Nanobody substitutions against a Nostocales peptidoglycan binding-like domain

Target, a peptidoglycan binding-like domain-containing protein (possibly a single domain of it): MSANVQTSQSLPTLQSGNTGEAVRYLQRILNCLSYGPVATDANFGPQTETAVKNFQSNYPPLAVDGVVGSQTWWQIVRVFADSSFCNNSAK

Starting nanobody: QVQLVESGGGLVQPRGSLRLSCAASGFTSSINNVSWYRQAPGKEREMVSTINNLNDSTNYSDSVKGRFTISRDNAKNTVYLHMNSLKPEDTAVYYCNARYGNKRPWGQGTQVTVSS

Predicted structure:
């Protein structure tokens, strides 16, 4: 998995069984957006899948399939960018 | 006004049980997720558990998995944290936090102390 996947190319599709730093990045975002706690271990396991499905269920019309494809990624990135908690670390 | 109020903390013996409540009021739209956090003296606040308000799906940290259960009662606008098999390491101030639009309102916290 290339270290620059998130900077210049479309983000990879992630799902159960995938590993790598894109998975760790996803896990950190999910935790910050209150879909955790998920271990930030770069392994897309049941905990991560549950968190993704919970995110998808809150943002119709995303499919609630636990697969982070382009539509789910765009929504995650948009929600993360708009989150004052994630951007400010306010108590 | 939007408000979260924790209650149910106290002093408890090791291997004991305790139920915390997070009562929500003043919300004009749906709350998405409700999370419990805890902060022990000298440590950073850590997320313990989260429940999704739409489908009741739950996540737990590895340190509490199997011992704590998060649940909710929509009729009472209340989220519970059932804590079993308590250990001295669980001693902390417990906070609930909600995802409400792009905001994250917090409660004031409730102290849980597990005697050694």
């Amino acid at each position: 998995m290339s270290a620059n996947v998130q900077t210049s190319q479309s983000l990879p599709t992630l799902q159960s069984g995938n590993t790598g730093e894109a998975v760790r990045y996803l896990q950190r975002i999910l935790n910050c957006l209150s879909y955790g706690p998920v271990a930030t271990d770069a392994n897309f396991g049941p905990q991560t899948e549950t968190a993704v499905k919970n995110f998808q269920s809150n943002y119709p019309p995303l499919a609630v399939d636990g697969v982070v494809g382009s539509q789910t990624w765009w929504q995650i990135v948009r929600v993360f960018a708009d989150s004052s908690f994630c951007n400010n670390s306010a108590k | 006004q939007v408000q979260l109020v924790e209650s149910g903390g106290g002093l408890v013996q090791p291997r004991g049980s305790l139920r915390l409540s997070c009562a929500a009021s003043g919300f004009t739209s749906s709350i998405n997720n409700v999370s419990w956090y805890r902060q022990a003296p000298g440590k950073e606040r850590e997320m313990v558990s989260t429940i999704n308000n739409l489908n009741d799906s739950t996540n737990y940290s590895d340190s509490v998995k199997g011992r704590f259960t998060i649940s909710r009662d929509n009729a009472k606008n209340t989220v519970y944290l059932h804590m079993n098999s308590l250990k001295p390491e669980d001693t902390a101030v417990y906070y609930c936090n909600a995802r409400y639009g792009n905001k994250r309102p917090w409660g004031q916290g409730t102290q849980v102390t597990v005697s050694s």

The site comprises the target's Ser34 to Val38 loop, helical residues on either side (Asn31 to Leu33, and a face spanning Gln47 to Asn58), and Asp82 to Phe85. The binder's CDR1 and CDR2 meet the loop and helical face, CDR3 reaches Cys32, Ser34, Ser84 and Phe85, and framework residues also contribute. Numbering is sequential along each chain. All structures and binding outcomes here are computed, not measured.

1. Modelled Asn55Lys with Ser57Glu. Predicted verdict: loss. In CDR2, binder Ser57 hydrogen-bonds to target Asn54, while binder Asn55 grazes target Asn54 and Ser57. The mutant has no reliable binding geometry, perhaps because long, charged side chains fit poorly against this neutral helical face.

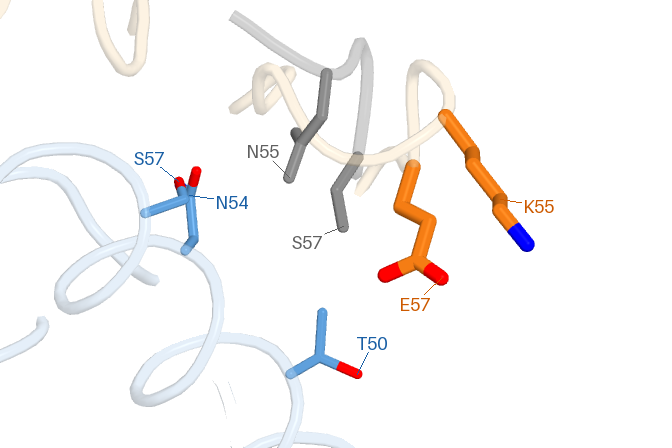
Ser57Glu and Asn55Lys near target Thr50, Asn54 and Ser57, with old side chains gray, new ones orange and target residues blue. Each close-up shows one of several predicted models, with close polar atoms joined by dashes; a bond that most other predictions lack is treated as absent in the text.

2. Of the running best and the Asn32Gln, Leu54Ile mutant, the better predicted binder is the mutant, by far. Binder residues 32 (CDR1) and 54 (CDR2) both start against target Asn58. The longer Gln32 reaches target Tyr59 with a hydrogen bond, while Ile54 only brushes target Ser57 and Asn58. Binder Asn52 loses its bond to target Ser57. Gln32's reach may explain the gain, though neither substitution is tested alone. Both carry forward.

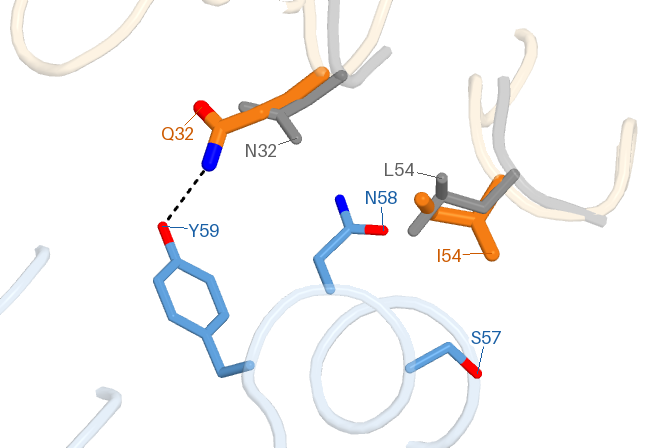
Asn32Gln and Leu54Ile near target Ser57, Asn58 and Tyr59.

3. In predicted binding, Ser35Lys with Arg104Lys is a long step backward. Binder Ser35 (CDR1) hardly meets target Ser34, whereas Arg104 (CDR3) hydrogen-bonds to the target's Cys32 backbone and lies against Phe85. The mutant cannot be placed with confidence. Lysine keeps the charge but lacks arginine's flat guanidinium group, and Lys35 may also crowd the loop.

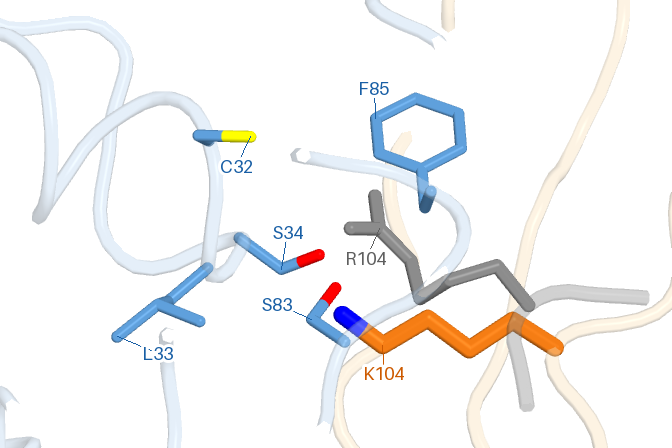
Arg104Lys overlaid on the earlier pose, near target Cys32, Ser34 and Phe85.

4. With Ser35His and Thr50Ser, predicted binding gets much worse. Binder Thr50 (CDR2) hydrogen-bonds to the target's Gly36 backbone, and the mutant yields no dependable complex. Serine retains the hydroxyl, so the cause may be the missing methyl or histidine's bulk beside target Ser34.

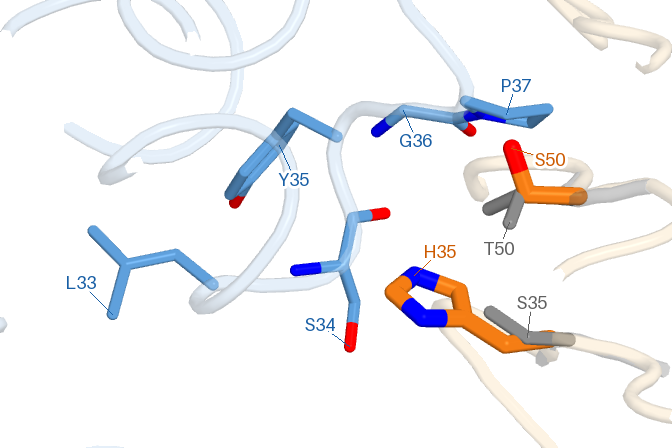
Ser35His and Thr50Ser overlaid on the earlier pose, near target Ser34, Tyr35 and Gly36.

5. Modelled Thr50Asp with Asn52Leu. Predicted verdict: large loss. Besides binder Thr50's bond to target Gly36, this CDR2 pair affects Asn52, which rests on target Asn54 and hydrogen-bonds to Asn58. No trustworthy pose emerges. Leucine's side chain cannot hydrogen-bond, and aspartate probably makes a poor partner for the target backbone.

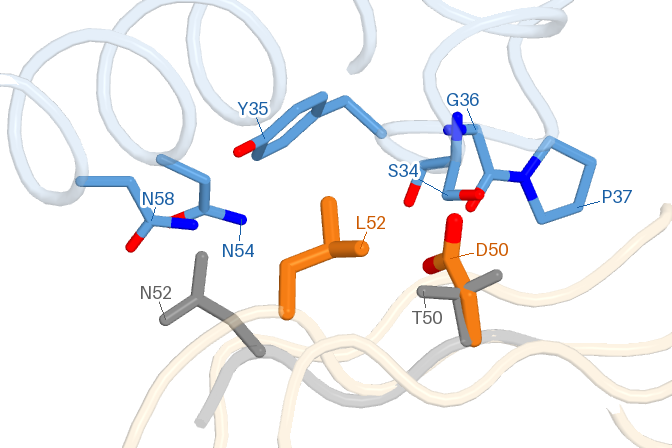
Asn52Leu and Thr50Asp overlaid on the earlier pose, near target Gly36, Asn54 and Asn58.

6. Between the running best and the Asn53Ile, Arg99Leu mutant, the prediction favors the mutant. In CDR3, Arg99 only skims the target, while Leu99 nestles against target Tyr35 and Phe85, plausibly because a compact hydrophobe suits those rings. Binder position 53 (CDR2) has no steady contact either way. Binder Gln32 and Asn33 gain contacts with target Asn58, and Asn102 bonds to the target's Asp82 backbone. Binder Asn59 and Trp106 lose their packing against target Gly36 and Phe85, respectively. Both substitutions are kept.

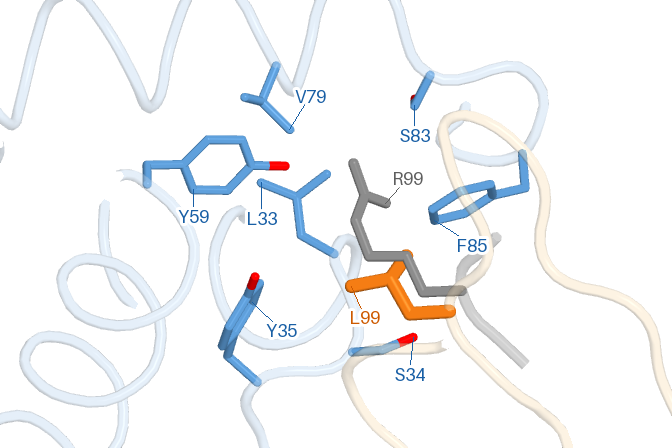
Arg99Leu near target Tyr35, Val79 and Phe85.

7. For predicted binding, Ile54Gln with Asn59Leu is a major setback. In CDR2, Ile54 now leans on target Asn58, and Asn59 hydrogen-bonds to the target's Tyr35 backbone. The mutant's placement is uncertain. Leucine cannot supply that bond, but Gln54 could be equally responsible.

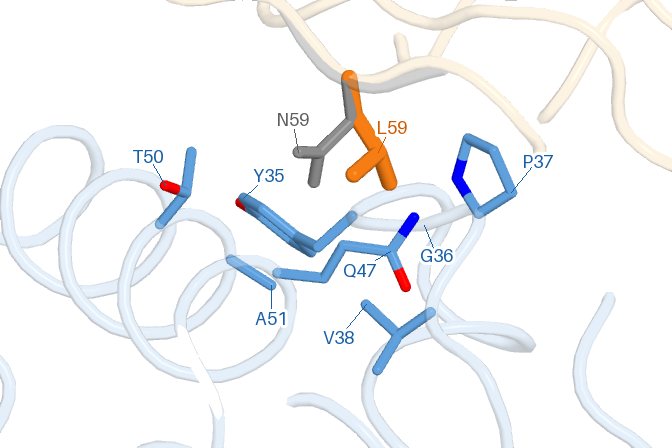
Asn59Leu overlaid on the earlier pose, near target Tyr35, Pro37 and Thr50.

8. When it comes to Ser35Thr with Asn59Arg, predicted binding falls sharply. No convincing complex forms. Arginine may be too long to replace binder Asn59 at the target's Tyr35 backbone, and even threonine's extra methyl might be unwelcome beside target Ser34.

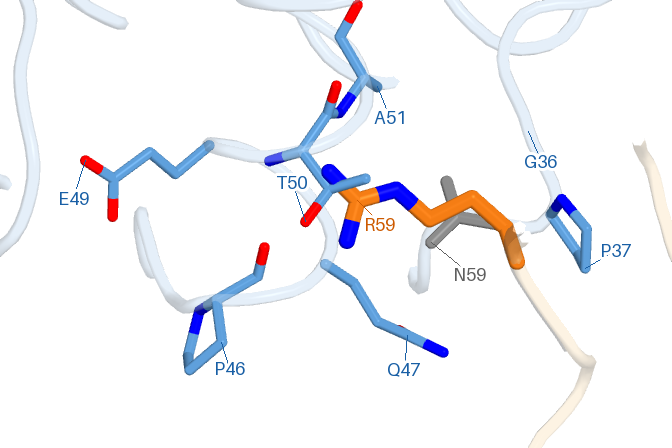
Asn59Arg overlaid on the earlier pose, near target Pro37, Gln47 and Thr50.

9. Modelled Asn33Ile with Asn102Leu. Predicted verdict: large loss. In CDR1, Ile33 still touches target Tyr35 and lies against Ser34, but lacks Asn33's hydrogen bonds to the target's Ser34 backbone and Asn58. In CDR3, Leu102 stays against target Asp82 but loses Asn102's bonds to Asp82 and Ser84, including those made through its own backbone. Binder Asn52 shifts its bond from target Asn54's backbone to its side chain. Nonpolar contact apparently cannot replace the lost bonds.

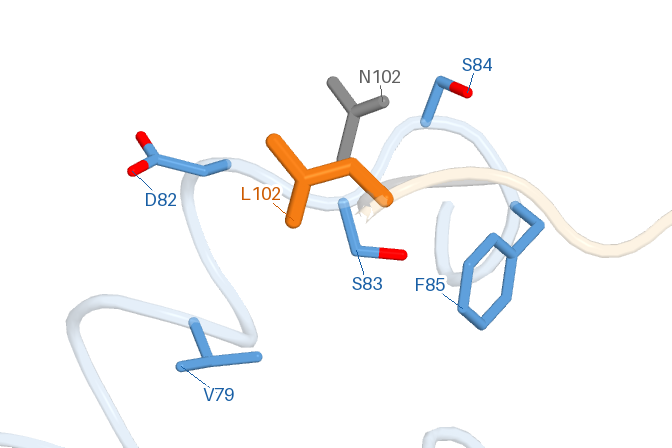
Asn102Leu near target Asp82, Ser84 and Phe85.

10. Of the running best and the Asn55Asp, Leu99Ile mutant, the running best is predicted to bind far better. Binder Asn55 hydrogen-bonds to target Asn54 and Ser57, whereas Asp55, lacking a side-chain donor, only grazes Asn54. Binder Ile99 keeps target Tyr35 but trades Phe85 for Ser34, suggesting that branching matters. Binder Asn33 also loses its hold on target Ser34, Tyr35 and Asn58, and new contacts from binder Met47 and Asn59 do not appear to compensate.

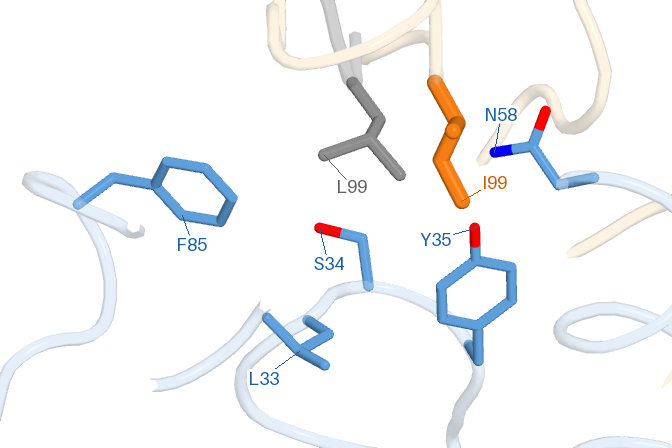
Leu99Ile near target Ser34, Tyr35 and Phe85.

11. In predicted binding, Gln32Tyr with Ser35Pro is a big step backward. Binder Gln32 sits against target Asn58 and Ser35 lightly touches target Ser34, but the mutant has no credible pose. Tyrosine may be too bulky, and proline could distort the strand following binder Asn33.

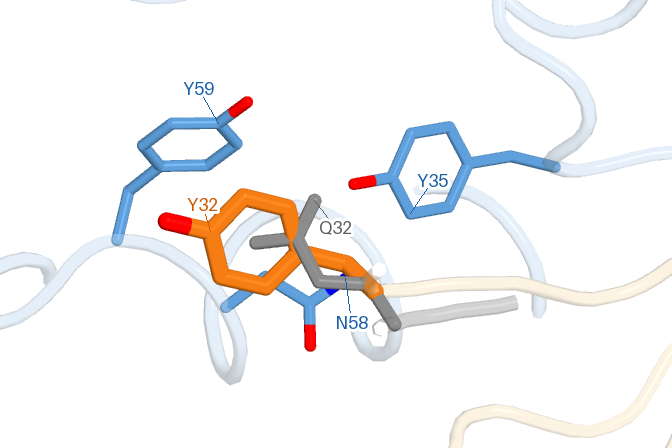
Gln32Tyr near target Tyr35, Asn58 and Tyr59.

12. With Gln32Tyr and Asn102Thr, predicted binding gets much worse. Again no reliable complex emerges. The recurrence casts suspicion on binder Tyr32 beside target Asn58, although threonine might independently disturb binder Asn102's bonds to target Asp82 and Ser84.

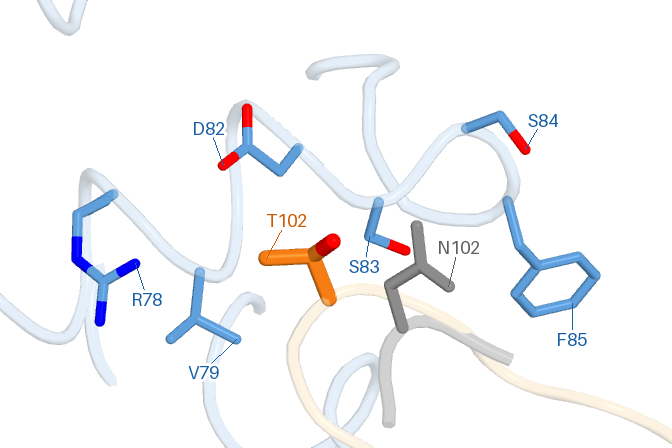
Asn102Thr near target Asp82, Ser83 and Ser84.

13. Modelled Ser57Thr with Tyr100Asp. Predicted verdict: gain. Binder Ser57's hydrogen bond to target Asn54 gives way to packing by Thr57. Binder Asn52 moves its bond from target Asn54's backbone to its side chain, and Asn55 loses its bond to that residue. Binder Ile54 leaves target Asn58, and position 100 (CDR3) has no steady contact before or after. These changes do not clearly explain the gain. Both substitutions carry forward.

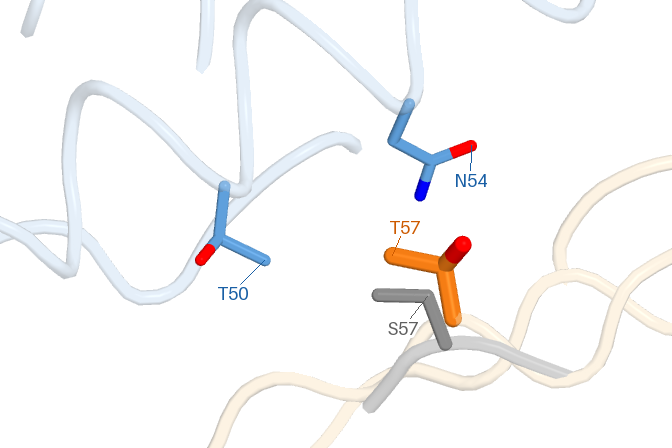
Ser57Thr near target Thr50 and Asn54.

14. Between the running best and the Thr57Ile, Asn59Trp mutant, the prediction strongly favors the running best. Binder Thr57 rests on target Asn54, and binder Asn59 now lies against target Thr50. The mutant cannot be confidently positioned, possibly because the larger side chains crowd the helix.

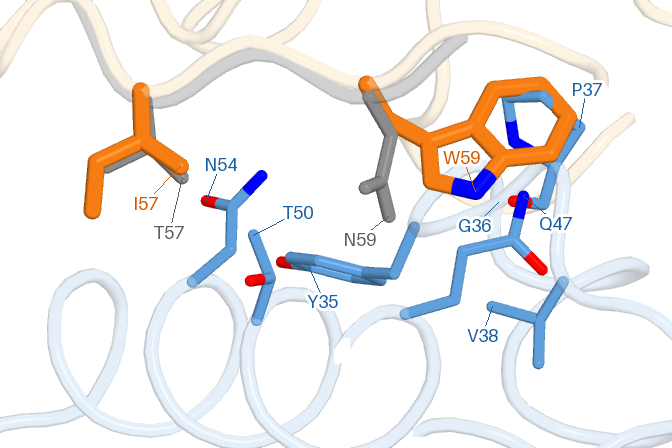
Asn59Trp and Thr57Ile overlaid on the earlier pose, near target Pro37, Thr50 and Asn54.

15. For predicted binding, Asn102Asp with Arg104Asn is a major setback. Binder Asn102 bonds through its backbone to target Ser84, while Arg104 bonds to target Ser34 and the Cys32 backbone and rests on Phe85. The mutant's pose is unresolved. Asparagine probably lacks arginine's reach, and binder Asp102 may repel target Asp82.

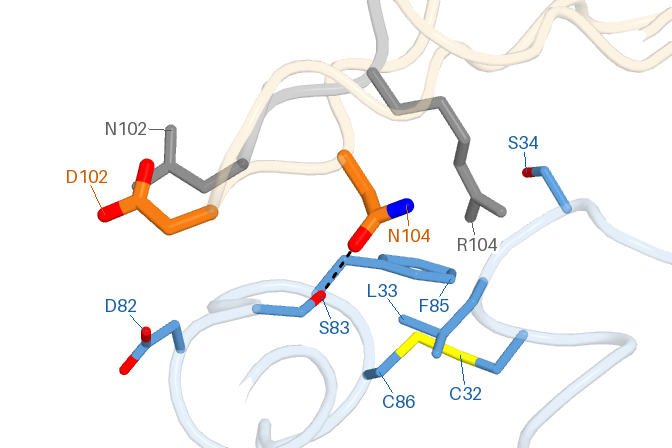
Arg104Asn and Asn102Asp overlaid on the earlier pose, near target Cys32, Asp82 and Phe85.

16. When it comes to Asn102Tyr with Arg104Lys, predicted binding drops steeply. No dependable pose remains. As in mutant 3, positive charge alone may not replace binder Arg104 at target Cys32 and Phe85, though tyrosine could also disrupt CDR3's backbone pairing with target Ser84.

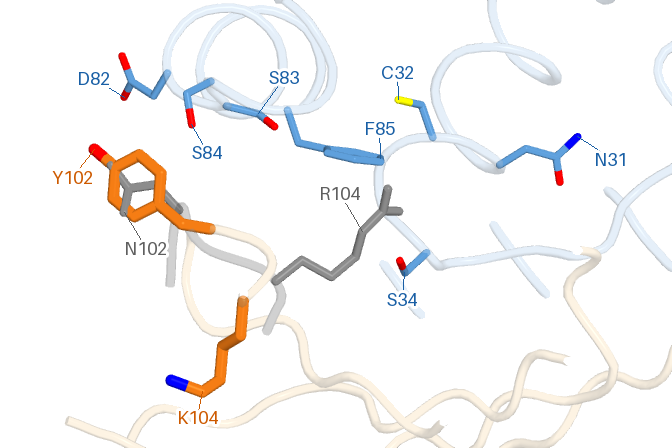
Arg104Lys and Asn102Tyr overlaid on the earlier pose, near target Cys32, Ser84 and Phe85.

The best design overall is mutant 13, carrying Asn32Gln, Asn53Ile, Leu54Ile, Ser57Thr, Arg99Leu and Tyr100Asp. Its interface is confidently modelled, and it is predicted to bind far better than the start.

Final sequence: QVQLVESGGGLVQPRGSLRLSCAASGFTSSIQNVSWYRQAPGKEREMVSTINIINDTTNYSDSVKGRFTISRDNAKNTVYLHMNSLKPEDTAVYYCNALDGNKRPWGQGTQVTVSS

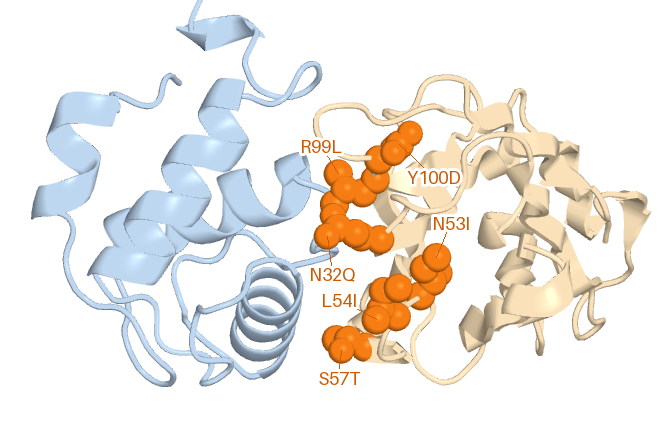
The final complex, with the target pale blue, the binder pale orange and side chains that differ from the start as orange spheres.

Against this target, the predictions favor neutral polar side chains around a small hydrophobic contact. Binder Asn33 and Thr50 hydrogen-bond to the target's loop backbone, while binder Gln32, Asn52, Asn55, Thr57 and Asn59 line its helical face. In CDR3, the favored set is Leu99 against target Tyr35 and Phe85, Asn102 paired with target Ser84, and Arg104 spanning target Cys32, Ser34 and Phe85. Binder framework residues Met47, Tyr60 and Ser61, none of them varied, add contacts with target Gly36, Pro37 and Gln47.

The predictions disfavor enlarging binder Ser35, placing aromatics at 32, 59 or 102, adding charge at 50, 55, 57 or 59, swapping the interface asparagines for hydrophobes, and replacing Arg104 even with lysine. Because every substitution comes paired with another, each single-position preference remains an inference.